# Side-chain changes in a minibinder for SOUL heme-binding protein

The target was SOUL heme-binding protein from Opitutae.

Target sequence: MRVYLFLIALVSSAMATEQAFPPSPVGNPELKTLPAGLLLRASAVGNYFEESNRLFRPLFSYISSHEIAMTTPVEAKIEGAAMSFWVSEGQRAKITASTAAVEVVEIPQRWVASLGDRGSYSANNFVKTRDRLLAWLGPRKDVEAAGVPYAVYWNGPLTPGFLKRFEVHIPVRSASQRQSP

Starting binder sequence: QKQEKKIIIIIVMKLQLKLQKLMQILIIIMKEIEKESSDGGGDAKKIEKILKKIRPEMFQILFQMSQKLDEYEDKMEDEEDDDDDDDDDDDEEQ

Predicted starting complex, target first:
């Protein structure tokens, strides 16, 4: 019992990290607009859940060497693996150029369907939450999927799996063009 | 065995906690070395550079342990779906 309380306290201290946007509620799918901003991105061929260790290292080394504060969330592209860190607006001046391992990416405002959930950052949990979000999105007549689903991870490596929060995002667009007279 | 998997989870959590403690100690040392480096100490600047290299390696280890624990938790959830636990009740006749 004391070990878990101590671990929770340490995780709570680490969770005082700047958020790029508000997390989605657990269990309640929504449409939301993500802000424009600056990302640091590492990419690999293959699946994110097999490559994530290889992606984390160059990203964390980059922010450490540039004295850039860690933010949340971390975005994960699953197939054609990529991990992206948000750079807060106040940290932009610490960014230099892209390196071979870390791409500096300006990203526009994005519109997404989003479903928040709790649990381990695993392929199984991604698929379960993705499928629930697809089921919610499919019958809608106002929007349609416009891109590949991806994961959004809110907690760092110090958070136990049962306390972790994540989201699945699906890029969307207006469904006005699917209608045929 | 369910008991063995519980023990492994506890062991991994204890190891993760020990690594967290080592990381907190490293952070404290880095702050002290940074102060001495700012005072113009050439050796302190060299030590600061070394510690800045070590910190990302420590976080990489924490990330790897977290991913392993997540993977193990998934395997335990898959094994909880066994529904053959009623076999012992069928043989008793009143």
């Amino acid at each position: 019992m004391r070990v878990y309380l101590f671990l929770i306290a340490l995780v709570s201290s680490a969770m005082a990290t700047e958020q790029a946007f508000p997390p989605s509620p657990v269990g309640n799918p929504e449409l939301k607009t993500l802000p424009a901003g600056l990302l640091l991105r590492a990419s690999a061929v293959g699946n994110y859940f097999e490559e994530s260790n290889r992606l984390f290292r160059p990203l964390f080394s980059y922010i450490s060497s540039h004295e850039i504060a860690m933010t949340t969330p971390v975005e994960a592209k699953i197939e054609g693996a990529a991990m992206s860190f948000w750079v807060s607006e106040g940290q932009r001046a610490k960014i230099t150029a892209s390196t071979a391992a870390v791409e500096v990416v300006e990203i526009p405002q994005r519109w997404v369907a989003s479903l928040g959930d709790r649990g381990s950052y695993s392929a199984n949990n991604f698929v379960k939450t993705r499928d629930r979000l697809l089921a919610w999105l499919g019958p809608r007549k106002d929007v349609e999927a416009a891109g590949v689903p991806y994961a959004v991870y809110w907690n760092g490596p110090l958070t136990p799996g049962f306390l972790k929060r994540f989201e699945v995002h699906i890029p969307v667009r207006s469904a006005s063009q699917r209608q045929s007279p | 065995q369910k008991q063995e998997k519980k023990i492994i989870i506890i062991i991994v959590m204890k190891l993760q906690l020990k690594l967290q403690k080592l990381m907190q100690i490293l952070i404290i040392i880095m702050k002290e070395i940074e102060k001495e480096s700012s005072d113009g100490g050439g050796d302190a600047k060299k030590i600061e550079k070394i510690l800045k290299k070590i910190r990302p390696e420590m976080f990489q280890i924490l990330f790897q342990m977290s991913q392993k624990l997540d993977e193990y938790e998934d395997k335990m959830e898959d094994e909880e779906d066994d529904d053959d636990d009623d076999d012992d009740d069928d043989d008793e006749e009143q």

All structures and binding outcomes described here were predicted by computation, and none was measured in an assay.

Round 1. The binder changes Phe59Leu and Glu73Ala were expected to reduce affinity greatly. Phe59 had rested against target Phe60, and Glu73 had hydrogen-bonded to target Ser120. Leucine offers less surface to an aromatic partner and alanine has no polar side chain, so either loss may have mattered. The variant had no reliable bound structure to distinguish them.

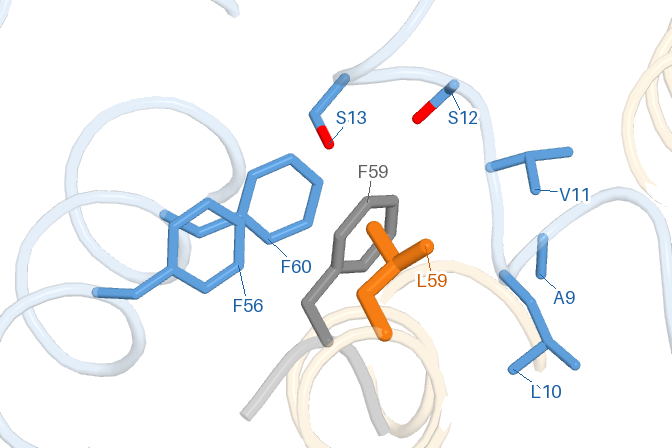
Phe59Leu near target Phe56, Phe60 and residues Ala9 to Ser13, with the old side chain gray, the new one orange and target residues blue. Only one of the repeated predictions is pictured each time, with dashes for its possible hydrogen bonds; only those that persist from model to model count as bonds in the text.

Round 2. With Gln64His and Glu73Val, the binder was far less likely to bind, by the model, and could not be placed with confidence. Gln64 had lain against target Asn53. The hydrogen bond from Glu73 to target Ser120 was again forfeited, suggesting a shared cause with round 1, although the histidine might also have fitted poorly.

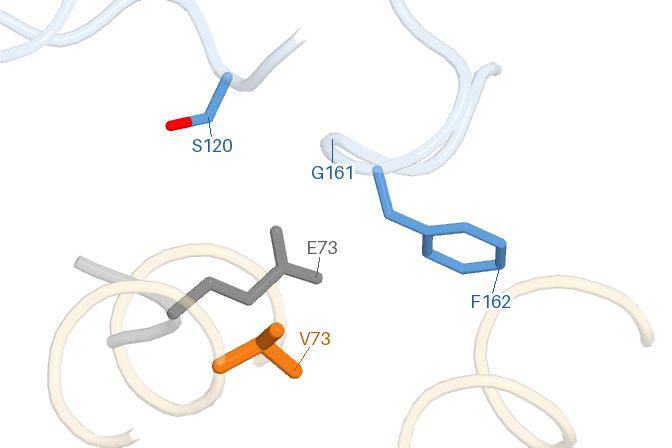
Glu73Val with target Ser120, Gly161 and Phe162.

Round 3. Ile10Arg, Leu62Ile and Asp70His had a strongly negative predicted effect, leaving the binding geometry uncertain. Ile10 had made no lasting contact, while Leu62 had touched target Pro157 and Leu158. Asp70 had hydrogen-bonded to target Ser120 and the Tyr121 backbone and formed a salt bridge with target Lys164. A bulkier, largely neutral histidine would plausibly disturb this network.

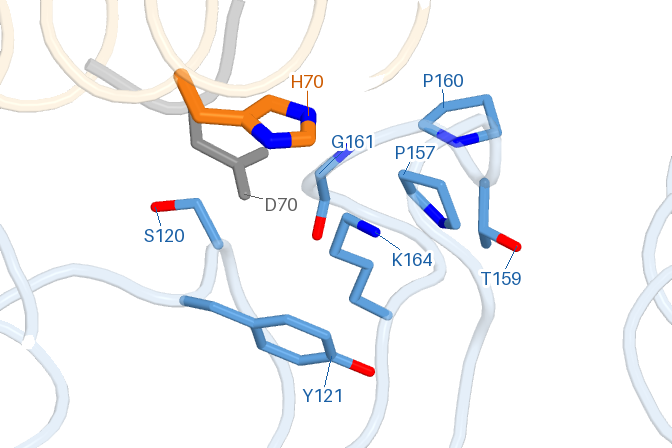
Asp70His among target Ser120, Tyr121, Pro157 and Lys164.

Round 4. Leu62Ile with Glu71Lys scored about level with the starting design, which was retained. Isoleucine preserved the nonpolar contacts with target Pro157 and Leu158, making it an unlikely cause of the decline in round 3. Lys71 formed a salt bridge with target Glu50 where glutamate had had no steady partner, and binder Asp74 gained a hydrogen bond to target Asn124. These additions brought no evident benefit, perhaps because exposed polar groups are already well served by water.

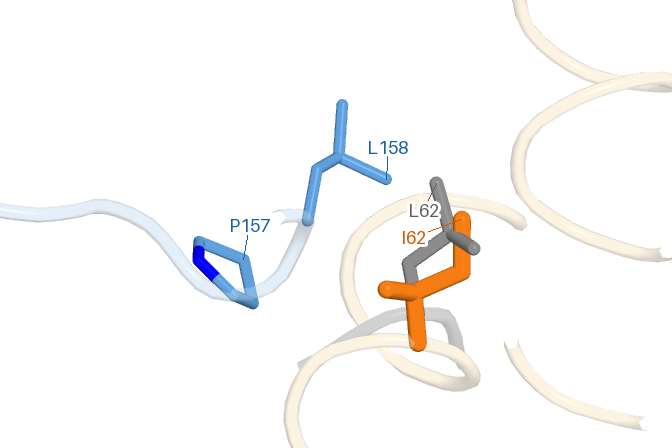
Leu62Ile against target Pro157 and Leu158.

Round 5. Leu17Val and Ser66Asn left predicted affinity essentially unchanged and were not kept. Neither residue at position 17 engaged the target consistently. Asn66 retained serine's contact with target Pro157 and hydrogen bond to Lys164, and its amide also bonded to the backbone of target Pro157 and Thr159. The site apparently had room for a somewhat larger polar group.

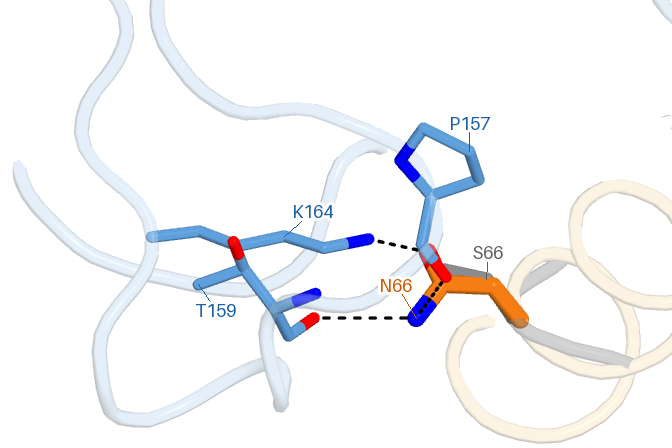
Ser66Asn with target Pro157, Thr159 and Lys164.

Round 6. For Lys52Met and Phe59Gln the predicted effect was neutral, and the starting design remained in place. Methionine gave up the salt bridge to target Glu67, which thus seemed dispensable. Gln59 lay against target Phe56 as well as Phe60, so a ring was not obligatory there. Binder Met13 gained contact with target Pro160, while binder Leu62 and Phe63 parted from target Leu158 and Pro157, respectively. Gains and losses may have balanced.

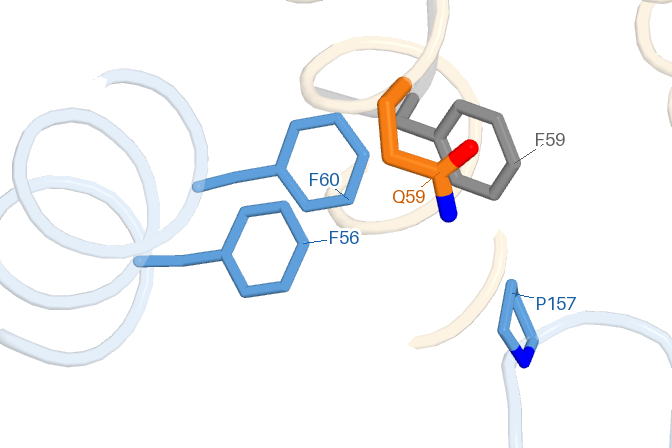
Phe59Gln beside target Phe56, Phe60 and Pro157.

Round 7. A variant bearing Pro56Ala and Leu62Ile was about as likely to bind as before, by the model, and was set aside. Alanine met target Phe60 as proline had, and isoleucine again covered target Pro157 and Leu158. Binder Ser66 added a hydrogen bond to the target Pro157 backbone. Both changes conserved nonpolar character, which probably explained their tolerance.

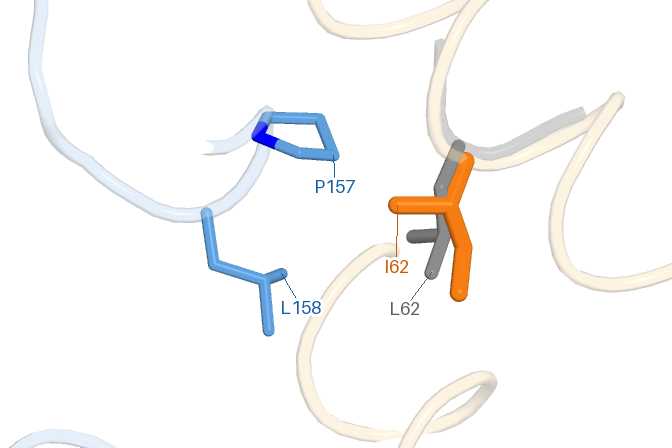
Leu62Ile next to target Pro157 and Leu158.

Round 8. Glu57Asp, Phe59Met and Ser66Thr together scored below the starting design and yielded no dependable complex. Aspartate's shorter reach may have strained the salt bridge that Glu57 had made with target Arg57. Methionine replaced the ring next to target Phe60, and threonine introduced a branch where serine had fitted beside target Pro157 and Lys164. Their separate effects were unresolved.

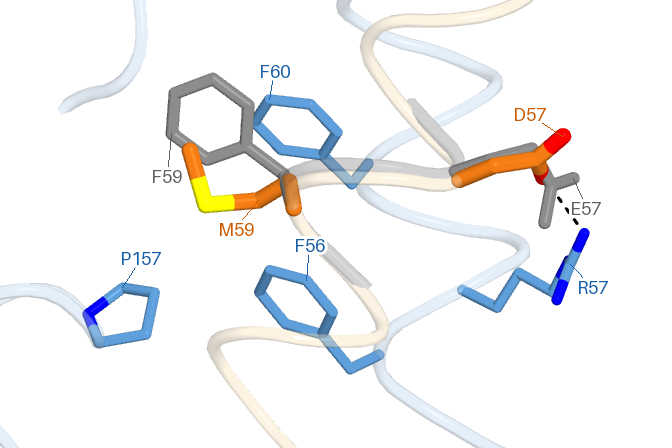
Phe59Met and Glu57Asp with target Phe56, Arg57, Phe60 and Pro157.

Round 9. Leu17Ala, Lys52Gln and Leu62Glu were expected to reduce affinity sharply, and no convincing binding arrangement emerged. Leu17 had lacked a steady target contact, and the salt bridge from Lys52 to target Glu67 had been expendable in round 6. Suspicion therefore fell on Glu62, since a carboxylate against target Pro157 and Leu158 would shed water without finding a compensating charge.

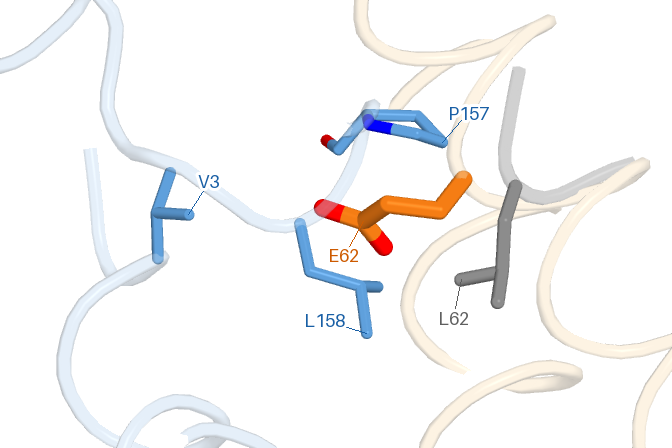
Leu62Glu near target Val3, Pro157 and Leu158.

Round 10. The predicted effect of Phe63Tyr, Asp70Glu and Asp74Asn was severely negative, with no trustworthy placement of the binder. Phe63 had nestled among target Ser52, Asn53, Phe56, Met83 and Pro157, where an added hydroxyl might not fit. Glutamate lengthened the side chain serving target Ser120, Tyr121 and Lys164, while asparagine neutralized the group bonded to target Ser122. Any of the three could have contributed.

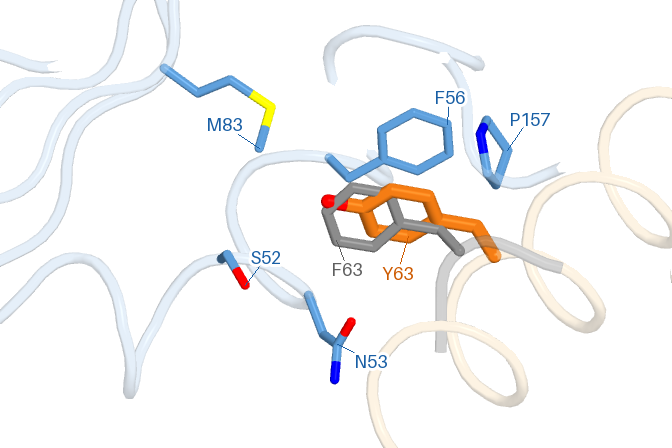
Phe63Tyr surrounded by target Ser52, Asn53, Phe56, Met83 and Pro157.

Round 11. The combination of Gln24Tyr, Glu57Asn and Phe63Leu scored far below the starting design, and its bound structure was indeterminate. Gln24 had only grazed target Leu10. Asn57 could not reproduce the salt bridge with target Arg57, and leucine probably filled the Phe63 site less completely. Both features had been altered in earlier unfavorable rounds, but never alone.

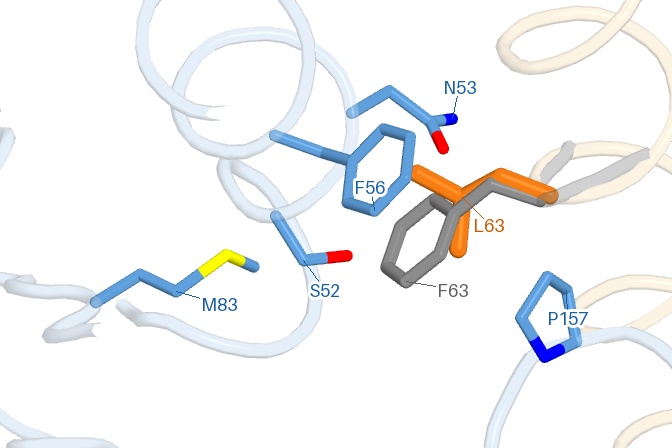
Phe63Leu, superimposed on the earlier design's pose, with target Ser52, Asn53, Phe56, Met83 and Pro157.

Round 12. Gln16Lys, Gln60Ile and Gln67Thr were expected to enhance affinity, and the variant became the best design so far. Lys16, on the binder's first helix, kept the hydrogen bond to the target Pro157 backbone. On the second helix, Ile60 exchanged glutamine's hydrogen bonds to the backbone of target Asn53 and Arg57 for packing against Phe56, while still touching Arg57. Thr67 bonded to target Asn53 in place of Ser52. The binder shifted, bringing its Pro56 against target Ser64. Covering an aromatic surface with isoleucine was a plausible source of the gain, though the three changes were not separated.

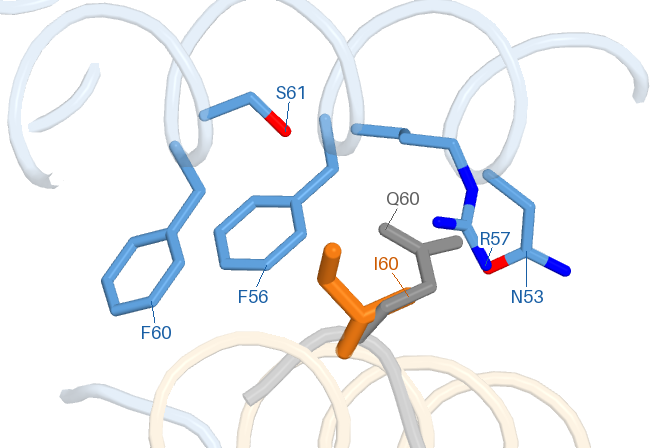
Gln60Ile with target Asn53, Phe56, Arg57, Phe60 and Ser61.

Round 13. Adding Phe59Leu and Asp78Glu to the round 12 design made it less likely to bind, by the model. The binder moved, but Leu59 touched target Phe60 and Pro157 just as phenylalanine had, and either acid at position 78 merely brushed target Asn124. The contacts did not explain the decline, although Phe59Leu had also accompanied a loss in round 1.

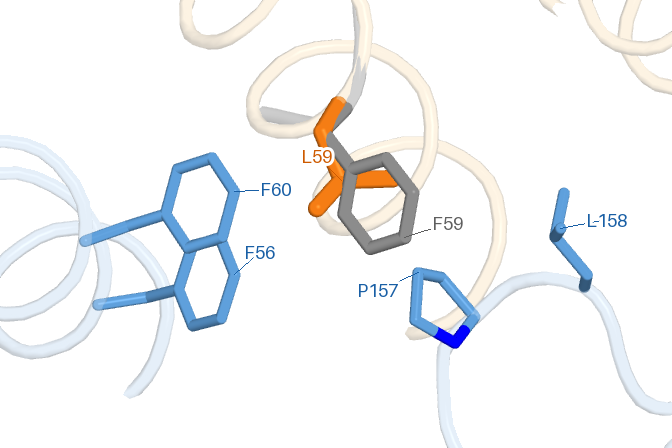
Phe59Leu near target Phe56, Phe60, Pro157 and Leu158.

Round 14. Phe59Tyr with Phe63Ile scored far below the best design so far and gave no credible complex. Tyrosine retained a ring at the position facing target Phe60 and Pro157. Isoleucine removed the one that had lain among target Ser52, Asn53, Phe56 and Pro157, and its branched shape was probably a poor substitute.

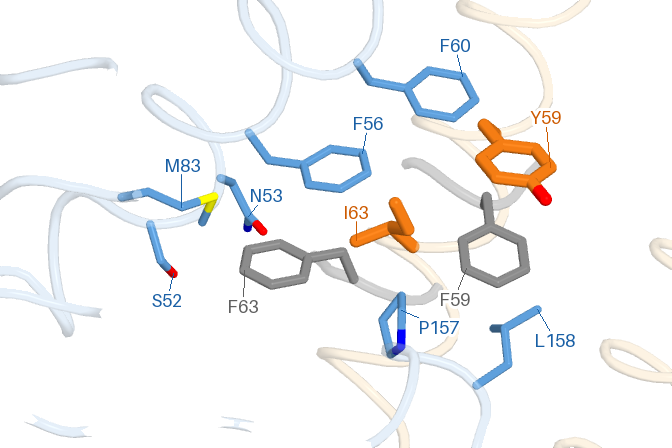
Phe63Ile and Phe59Tyr with target Ser52, Asn53, Phe56, Phe60, Met83, Pro157 and Leu158.

Round 15. Arg55Ile and Phe59Tyr had a positive predicted effect on the round 12 design, and both were carried forward. Position 55 had no steady target contact before or after. Tyr59 reached target Phe56 in addition to Phe60 and Pro157, and as the binder shifted, its Ile60 also met target Phe60. Fuller aromatic packing may have been responsible, although an indirect effect of Ile55 remained possible. The tolerance of Tyr59 pointed to Phe63Ile as the likely liability in round 14.

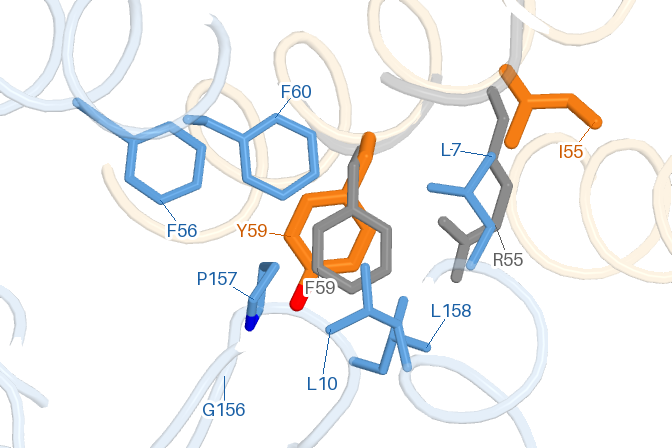
Phe59Tyr and Arg55Ile with target Leu7, Leu10, Phe56, Phe60, Pro157 and Leu158.

Round 16. With Ser66Asp and Asp70Asn, the binder scored above the round 15 design, and both changes were kept. Asp66 stayed against target Pro157 and made a salt bridge with Lys164, where serine had made a hydrogen bond. Asn70 relinquished its predecessor's links to target Lys164 and Ser120, kept the Tyr121 backbone bond and settled against Ser122. Binder Asp74 stopped packing on target Ser122 but bonded to the Ala123 backbone, and binder Glu77 gained a hydrogen bond to target Asn124 and a salt bridge with Lys128. The negative charge had effectively moved one helical turn, which may have preserved the lysine pairing while letting the neighboring polar residues engage.

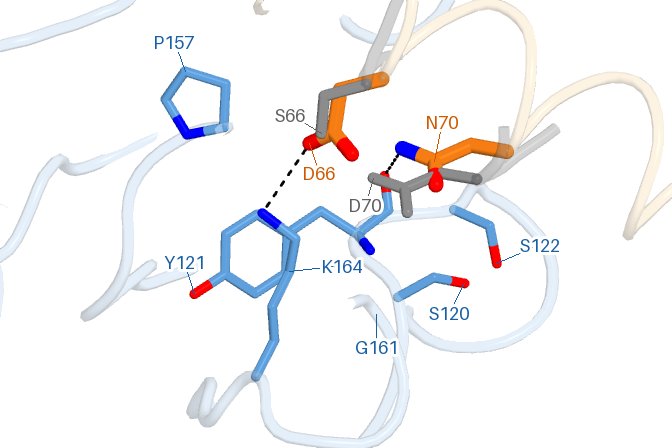
Asp70Asn and Ser66Asp with target Ser120, Tyr121, Ser122, Pro157 and Lys164.

The round 16 design was the best overall, carrying Gln16Lys, Arg55Ile, Phe59Tyr, Gln60Ile, Ser66Asp, Gln67Thr and Asp70Asn. It was far more likely to bind than the starting design, by the model, and its interface was predicted with confidence.

Final binder sequence: QKQEKKIIIIIVMKLKLKLQKLMQILIIIMKEIEKESSDGGGDAKKIEKILKKIIPEMYIILFQMDTKLNEYEDKMEDEEDDDDDDDDDDDEEQ

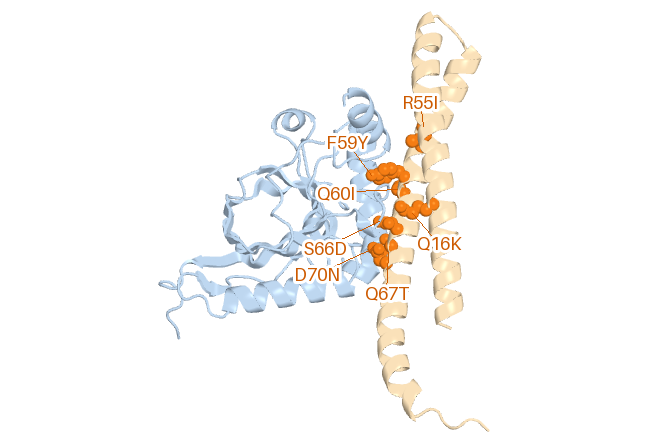
The final complex, with the target pale blue, the binder pale orange and side chains that differ from the start as orange spheres.

The predictions favored a binder whose second helix covered target Phe56, Phe60 and Pro157 with Tyr59, Ile60 and Phe63, flanked by nonpolar residues at 56 and 62. From the first helix, Lys16 and Gln20 hydrogen-bonded to the backbone of target Pro157 and Leu158. Polar recognition favored binder Glu57 opposite target Arg57, Thr67 beside target Asn53, and a short acid for target Lys164, preferably Asp66 paired with Asn70. Binder Glu73, Asp74, Glu77 and Asp78 supplied partners for the target's Ser120 to Asn124 stretch and Lys128. The changes to avoid, inferred only from combinations, were replacing Phe63 or Glu57, placing leucine at 59 or a charge at 62, enlarging residue 70, and making residue 73 nonpolar.